# Minibinder design against an ArsR-type helix-turn-helix protein

The binder covers a mostly helical surface on an HTH arsR-type domain-containing protein from Actinomycetes. One side of this surface presents arginines, histidines and a tyrosine, while the other presents a tryptophan and an arginine among several aspartates.

Target sequence: MTATPYPSDASALRVLAHPLRTRLLAELRTVGPSTATDLARALDTNSGATSYHLRRLAEAGLVRDAGGTGRRRVWEASTEDRSFDTGDTDDDDAALDWLARDYIGHFTEKAHAWLTDSPEWPLAWQEACGLDDHLVLVTDEQLASLRADIAELFARYRRVGAGNPQAKRVTFYTCPLPVDPPPRQVEVD

Starting binder, 67 residues: SKPDYDFFEIFEILEEMLKEYFKGMTDEEEDEFNDAFIDIYRQYRDDDSMYQLPDILDDYYKKYKNQ

Computed backbone of the complex, before any changes:
Amino acid sequence: MTATPYPSDASALRVLAHPLRTRLLAELRTVGPSTATDLARALDTNSGATSYHLRRLAEAGLVRDAGGTGRRRVWEASTEDRSFDTGDTDDDDAALDWLARDYIGHFTEKAHAWLTDSPEWPLAWQEACGLDDHLVLVTDEQLASLRADIAELFARYRRVGAGNPQAKRVTFYTCPLPVDPPPRQVEVD
Amino acid sequence: SKPDYDFFEIFEILEEMLKEYFKGMTDEEEDEFNDAFIDIYRQYRDDDSMYQLPDILDDYYKKYKNQ
Repeated sequence: MTATPYPSDASALRVLAHPLRTRLLAELRTVGPSTATDLARALDTNSGATSYHLRRLAEAGLVRDAGGTGRRRVWEASTEDRSFDTGDTDDDDAALDWLARDYIGHFTEKAHAWLTDSPEWPLAWQEACGLDDHLVLVTDEQLASLRADIAELFARYRRVGAGNPQAKRVTFYTCPLPVDPPPRQVEVD
Repeated sequence: SKPDYDFFEIFEILEEMLKEYFKGMTDEEEDEFNDAFIDIYRQYRDDDSMYQLPDILDDYYKKYKNQ
């Protein structure tokens, strides 16, 4: 439950709020440590531009050199455990808003791609993947409990396929969205 | 009254415009331009004004290109 898709640091948010840099970080999170050349190929761009943007992300603490040997630099996404800026600015809000809309757009692209690509998958995969929704009636405390239970379930399954060549990476998007109006504001002195 | 539009369509248009503009820029120019765009986005990202962003961004690009 503790992972966030975005940094809380204002300067890191501003660096990340760039179409190419957003895609680079997302790719690193999806496929794991990668060279600039592999990332450039994945994003259909050149390795020089990719290297530039990776350095900008590194300066902001969002990626790091994975270390290791040899002549090729291997990059990886940094952990989400960051010091938080307690002062928000208008710049923070705009960068975060851009990133949130980009995230929704990317999720939407993935959903559309599945509708197109799913006939190529075995029936068991088609039945297990795709769109699903659930309606629950909860208080805010019960919703927090439900989210904690869901996070625990994902943690149990994170690596169950490790070492199995039949295993595939599957992203779950969970989006609890109230359908009722917000609660009444508390009126106290 | 504001036009009836899908804000995700506007967002897609903006991303494609930025990618196209970047093709003619150095890495530093691209960074500078994108940073300026986030400031423009901040001014117009509310639901009442977001539909103006493609024209505003295009006007900004034309001025940038002519400097």

Binder helix 1 runs from target I104 and R101 past W98 to H18 and P19. Helix 2 reaches from target Y52 past R14 to the acidic stretch between D90 and D97, and helix 3 touches R101. All structures and outcomes here are computed, and none has been checked by experiment.

Each candidate adds substitutions to the current lead, which at first is the starting binder. Substituted residues always belong to the binder.

## 1. L14→I + R42→K

Binder L14 rests on target W98, while R42 touches target D90 and A94 and forms a salt bridge with D91. Predicted affinity following these substitutions turns out about the same, and the current lead stays. I14 and K42 keep all those contacts, probably because each preserves the original chemistry, aliphatic or positively charged.

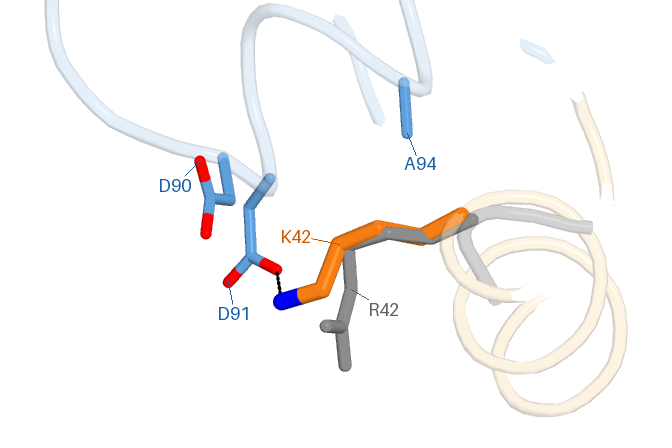
R42→K beside target D90, D91 and A94, with the old side chain gray, the new one orange and target residues blue. Dashes in these pictures mark polar contacts in a single prediction; the description keeps to bonds found in a majority of the models.

## 2. F11→K + D31→F

Binder F11 lies against target W98, R101 and D102. D31 forms salt bridges with target R21 and R56 and a hydrogen bond with Y52. In modelled binding, the result is a loss relative to the current lead. The candidate cannot be placed reliably, so its contacts are unknown, but phenylalanine has no charge to pair with the two arginines.

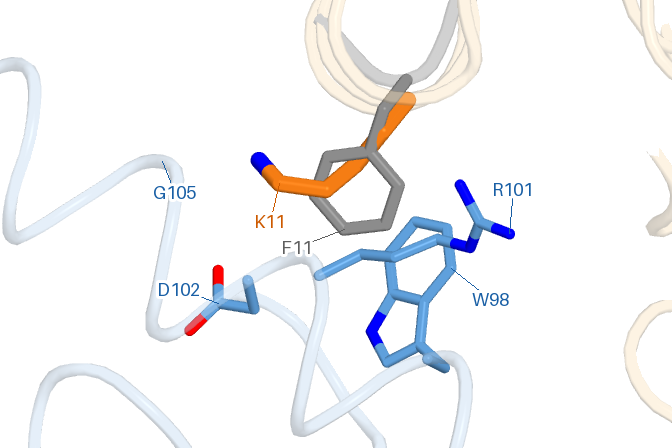
F11→K laid onto the earlier pose, near target W98, R101 and D102.

## 3. D31→Y + R45→Y

Binder D31 pairs with target R21 and R56, and the loop residue R45 lies along target D93, A94 and D97. The predicted effect of the two tyrosines on binding is strongly detrimental. No dependable pose emerges. Both substitutions remove a charge that complements the nearby target surface, and either could be responsible.

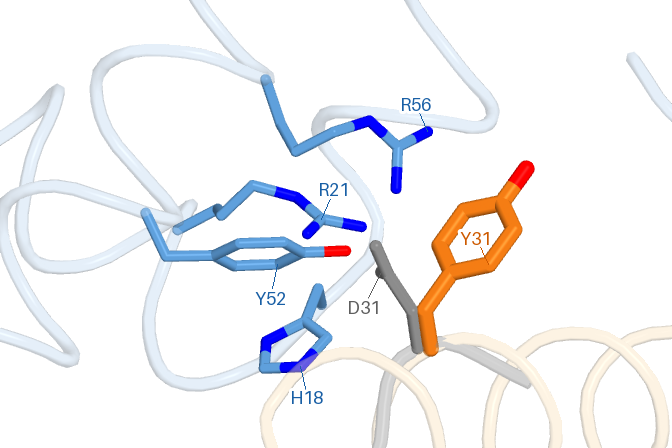
D31→Y laid onto the earlier pose, near target R21, Y52 and R56.

## 4. F11→H + E30→Y

Binder F11 contacts target W98, R101 and D102, while E30 hydrogen-bonds to target H18 and H53. The prediction for this pair: a much worse binder. Its placement is uncertain. A bulky tyrosine may be unable to bridge the two histidines as glutamate does, although this candidate does not separate the substitutions.

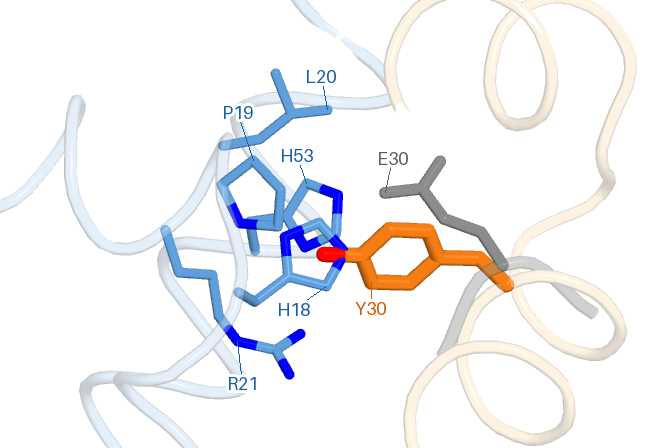
E30→Y laid onto the earlier pose, near target H18, R21 and H53.

## 5. F11→Y + R45→E

Binder F11 sits by target W98, R101 and D102, and R45 by target D93, A94 and D97. By prediction, these substitutions probably impair binding severely. There is no trustworthy pose to inspect. Glutamate would bring negative charge to an acidic patch, and the cost of the added hydroxyl at position 11 is unknown.

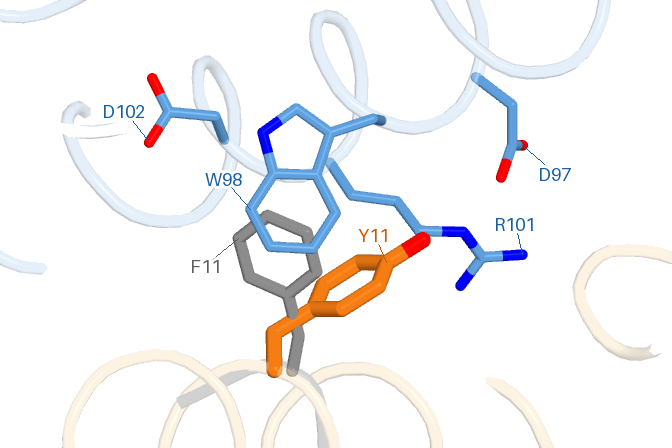
F11→Y laid onto the earlier pose, near target W98, R101 and D102.

## 6. D27→F + Q52→R

Binder D27, in helix 2, touches target Y52. The binder's own Q52, in helix 3, has no lasting contact with the target. Given these substitutions, the binder is expected to bind better, and this candidate becomes the current lead.

F27 lies against target A49 as well as Y52, while binder R52 stays out of the interface. Broader nonpolar packing by the ring is the likelier explanation, though a contribution from the added charge cannot be excluded.

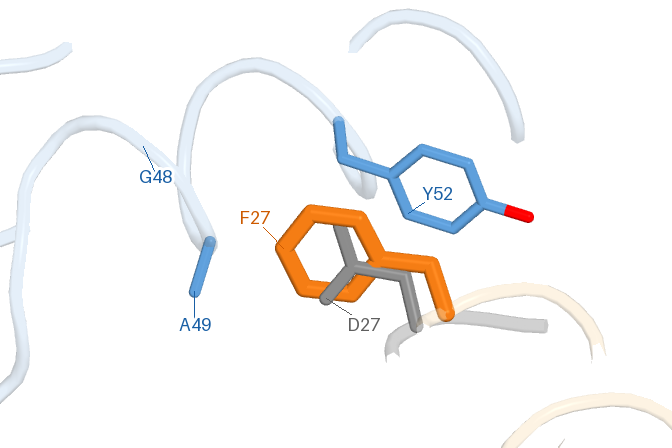
D27→F beside target G48, A49 and Y52.

## 7. F7→D + Q43→E

Binder F7, in helix 1, leans on target R101, and Q43 in helix 2 has no consistent partner on the target. Computed affinity following these substitutions turns out higher, and both are carried forward.

D7 only grazes R101, and E43 makes no steady contact. Elsewhere, binder M50 gains contact with target R101, while binder L14 leaves W98. An acid near R101 may be electrostatically helpful, but the contacts do not clearly explain the gain.

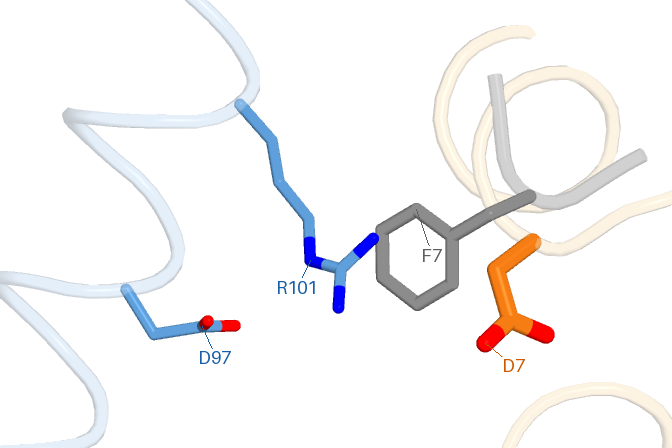
F7→D beside target D97 and R101.

## 8. R42→Q + M50→A

In the current lead, binder R42 pairs with target D92, touches A94 and lies near the like-charged R14. M50, in helix 3, rests on target R101. Predicted binding shows a large loss relative to the current lead.

Neither new residue keeps a steady contact, the binder shifts, and its I38 comes away from target W98. Losing a salt bridge and helix 3's support together plausibly loosens the interface.

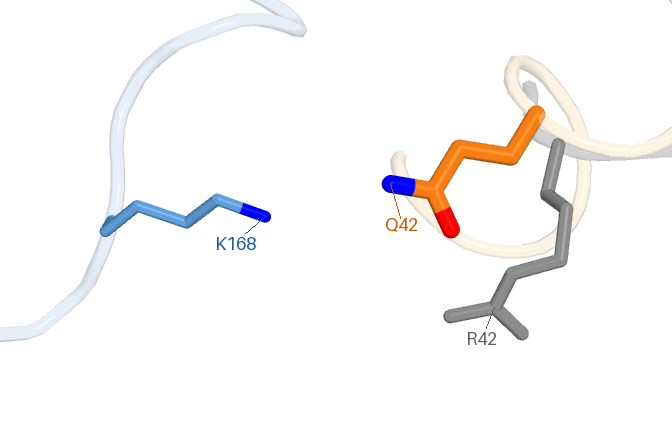
R42→Q with the old binder laid onto the new pose, near target K168.

## 9. F11→L + F22→V

Both phenylalanines are in binder helix 1, F11 against target W98, R101 and D102, and F22 against target H18 and P19. The modelled effect on binding is strongly detrimental. The binder finds no well-defined position. The smaller aliphatic side chains may fail to replace the broad faces of the rings at one or both sites.

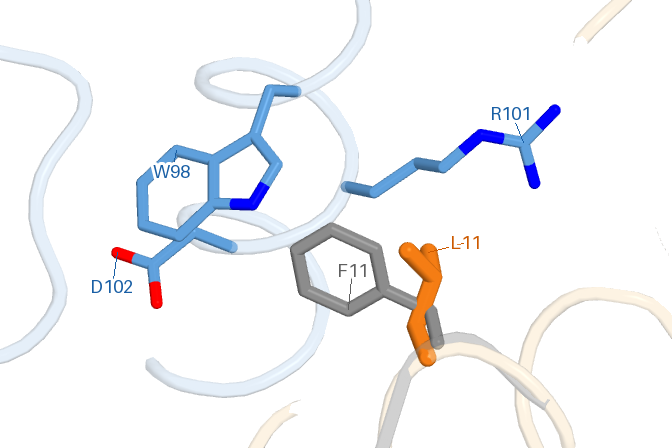
F11→L laid onto the earlier pose, near target W98, R101 and D102.

## 10. E15→H + F27→L

Binder E15 touches target W98 and sits near the similarly charged D102, while F27 covers target G48, A49 and Y52. The computed outcome: a much worse binder.

H15 touches target P19 and hydrogen-bonds to D102, and L27 keeps A49 and Y52. Binder L18 gains target W98, but I38 loses it and K19 loses P19. Reduced packing may matter, yet these mixed changes do not account for so large a drop.

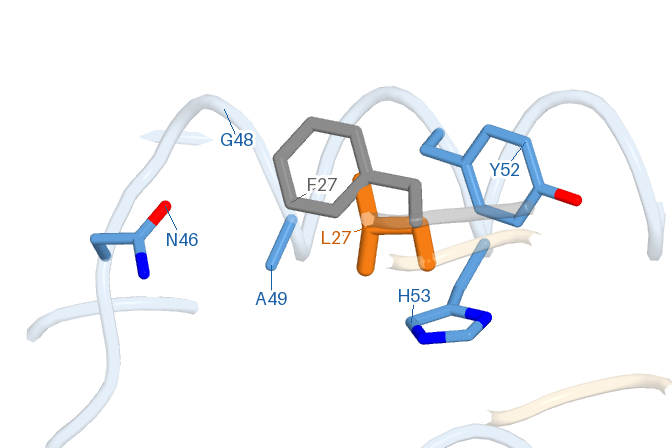
F27→L beside target G48, A49 and Y52.

## 11. F11→H + F22→Y

Binder F11 meets target W98, R101 and D102, and F22 meets target H18 and P19. According to the prediction, this pair probably improves binding, and it joins the current lead.

H11 keeps its neighbors and adds a hydrogen bond to D102, while Y22 retains H18 and P19. Binder D7 now forms a salt bridge with target R101, and L14 returns to W98, although I38 leaves it. The gain may come from adding polar bonds while keeping both rings. F11→H also appears in candidate 4, which points to E30→Y as the problem there, albeit in a different background.

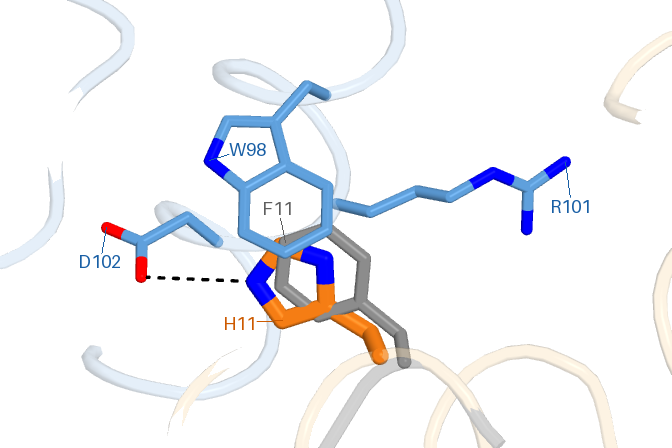
F11→H beside target W98, R101 and D102.

## 12. F8→L + R42→M

Binder F8, in helix 1, spans target R101 and I104. R42 now pairs with target D91 and touches A94. With these substitutions the binder is expected to bind worse. L8 reaches only I104, and M42 touches D90 and A94 without a salt bridge. Either the smaller side chain or the missing charge could explain the loss.

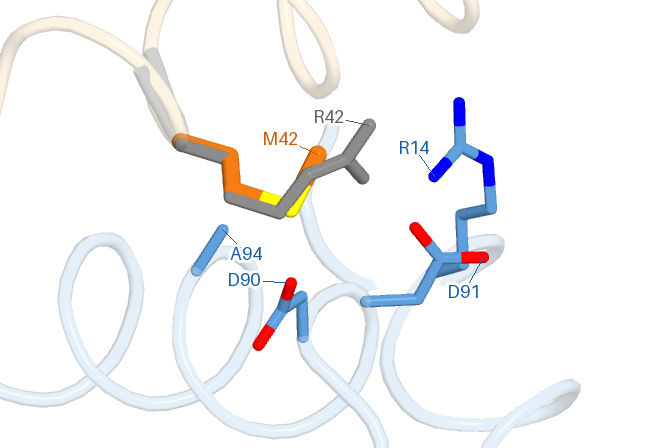
R42→M beside target R14, D90, D91 and A94.

## 13. D31→W + Y41→F

Binder D31 bonds to target R21, R56 and Y52. Further along helix 2, Y41 nestles against target A94, D97 and W98 and hydrogen-bonds to D97. Predicted affinity following these substitutions turns out far lower. No reliable arrangement is found, plausibly because the pair removes polar anchors from both ends of the helix.

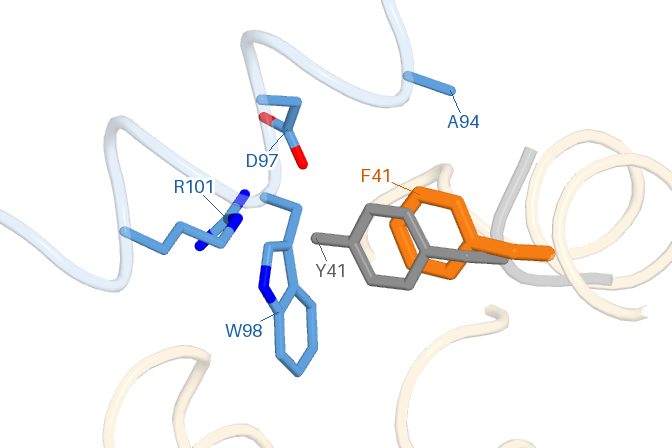
Y41→F laid onto the earlier pose, near target A94, D97 and W98.

## 14. F27→L + R45→E

Binder F27 lies on target A49 and Y52, and R45 on target D93, A94 and D97. For modelled binding, the result is a loss relative to the current lead. L27 keeps both partners, whereas E45 loses D93 and puts its negative charge near D97. Repulsion is a likely cause, although leucine may also pack less well than the ring.

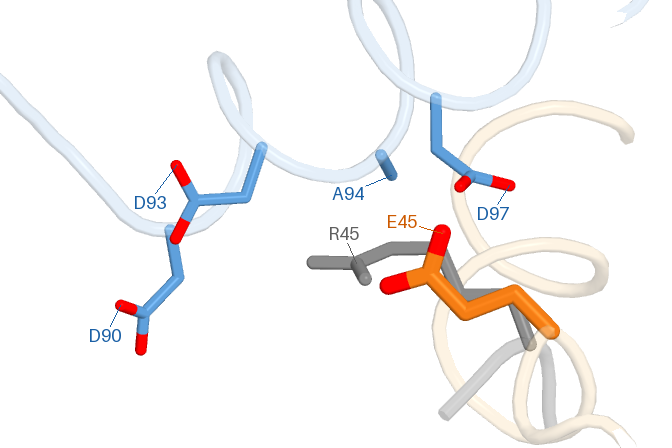
R45→E beside target D93, A94 and D97.

## 15. R42→E + R45→A

Both binder arginines face the target's acidic stretch, R42 pairing with D91 and R45 lying along D93, A94 and D97. The predicted effect of replacing them is strongly detrimental. E42 still touches A94 but sits near the like-charged D92, and A45 hardly reaches D97. This patch appears to favor long, positive side chains.

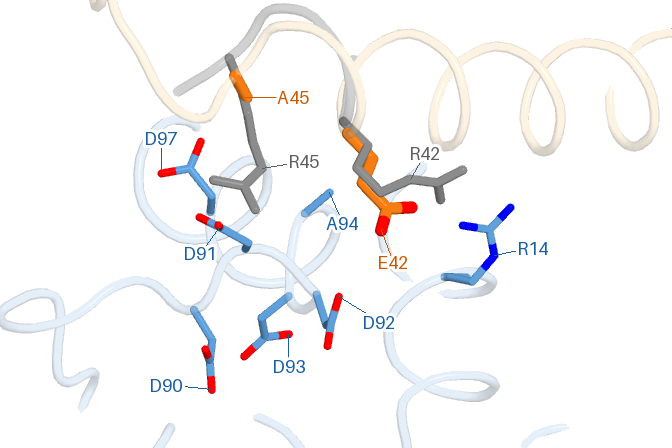
R42→E + R45→A beside target D91, D92, D93, A94 and D97.

## 16. E30→Q + R45→I

Binder E30 bridges target H18 and H53, and R45 contacts target D93, A94 and D97. The modelled outcome: a much worse binder. Neither Q30 nor I45 holds a steady contact. The pose shifts, and binder F8 and L14 lose their packing. Glutamine is close to glutamate in size, so charge may matter at position 30, but the loss of R45 confounds that reading.

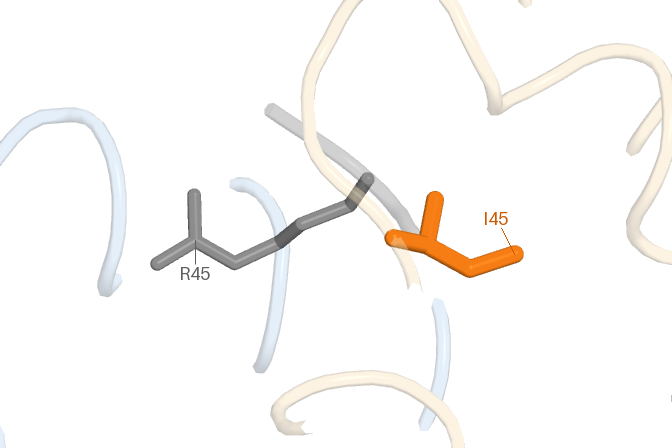
R45→I with the old binder laid onto the new pose, where no target residue is close enough to draw.

## 17. F27→D + R45→F

Binder F27 rests on target A49 and Y52, and R45 on target D93, A94 and D97. By prediction, these substitutions probably impair binding severely.

The binder adopts a different pose, in which D27 touches target T37 and pairs with R41 near D38, while F45 takes over target Y52. The starting binder holds the original pose with D27, so R45→F is the stronger suspect.

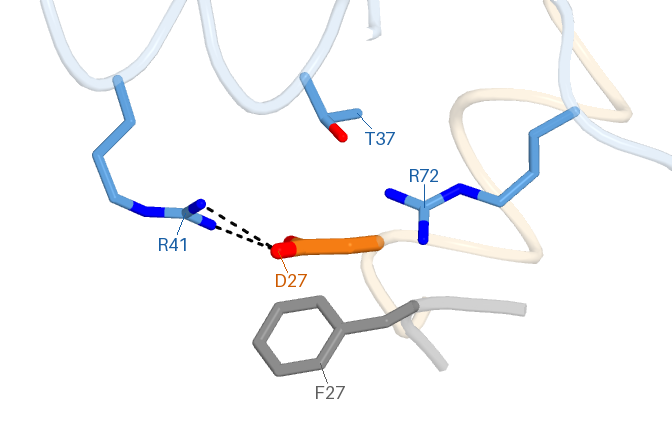
F27→D with the old binder laid onto the new pose, near target T37, R41 and R72.

## The final design

Candidate 11 is the best overall and is predicted to bind far better than the starting binder. It carries F7→D + F11→H + F22→Y + D27→F + Q43→E + Q52→R.

Final sequence: SKPDYDDFEIHEILEEMLKEYYKGMTFEEEDEFNDAFIDIYREYRDDDSMYRLPDILDDYYKKYKNQ

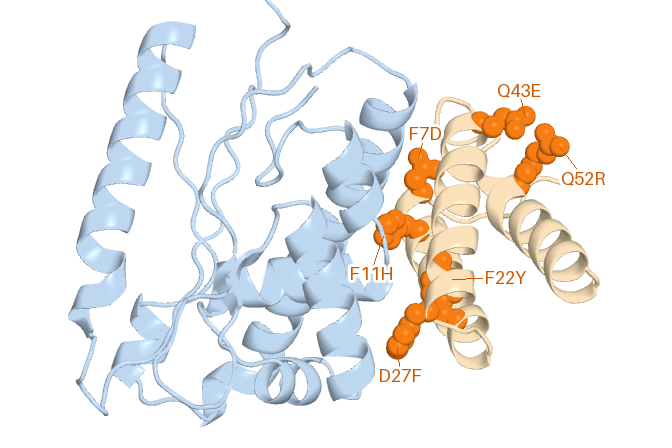
The final complex, with the target pale blue, the binder pale orange and side chains that differ from the start as orange spheres.

## What this target wants from a binder

Because the substitutions come in pairs, preferences at single positions are inferences. Along binder helix 1, the predictions favor rings: F8 against target R101 and I104, H11 against W98 with a hydrogen bond to D102, and tyrosine or phenylalanine at position 22 over H18 and P19. An acid at binder position 7 can pair with R101.

On helix 2 and the following loop, they favor F27 against target A49 and Y52, E30 between H18 and H53, and D31 paired with R21 and R56. The target's acidic stretch is best met by binder Y41, arginine or lysine at position 42, and R45. Binder E43 and R52 make no steady contact and may simply be passengers.

The predictions disfavor aromatic replacements for binder E30 or D31, neutral or acidic residues at positions 42 and 45, and smaller aliphatic side chains in place of the interface rings.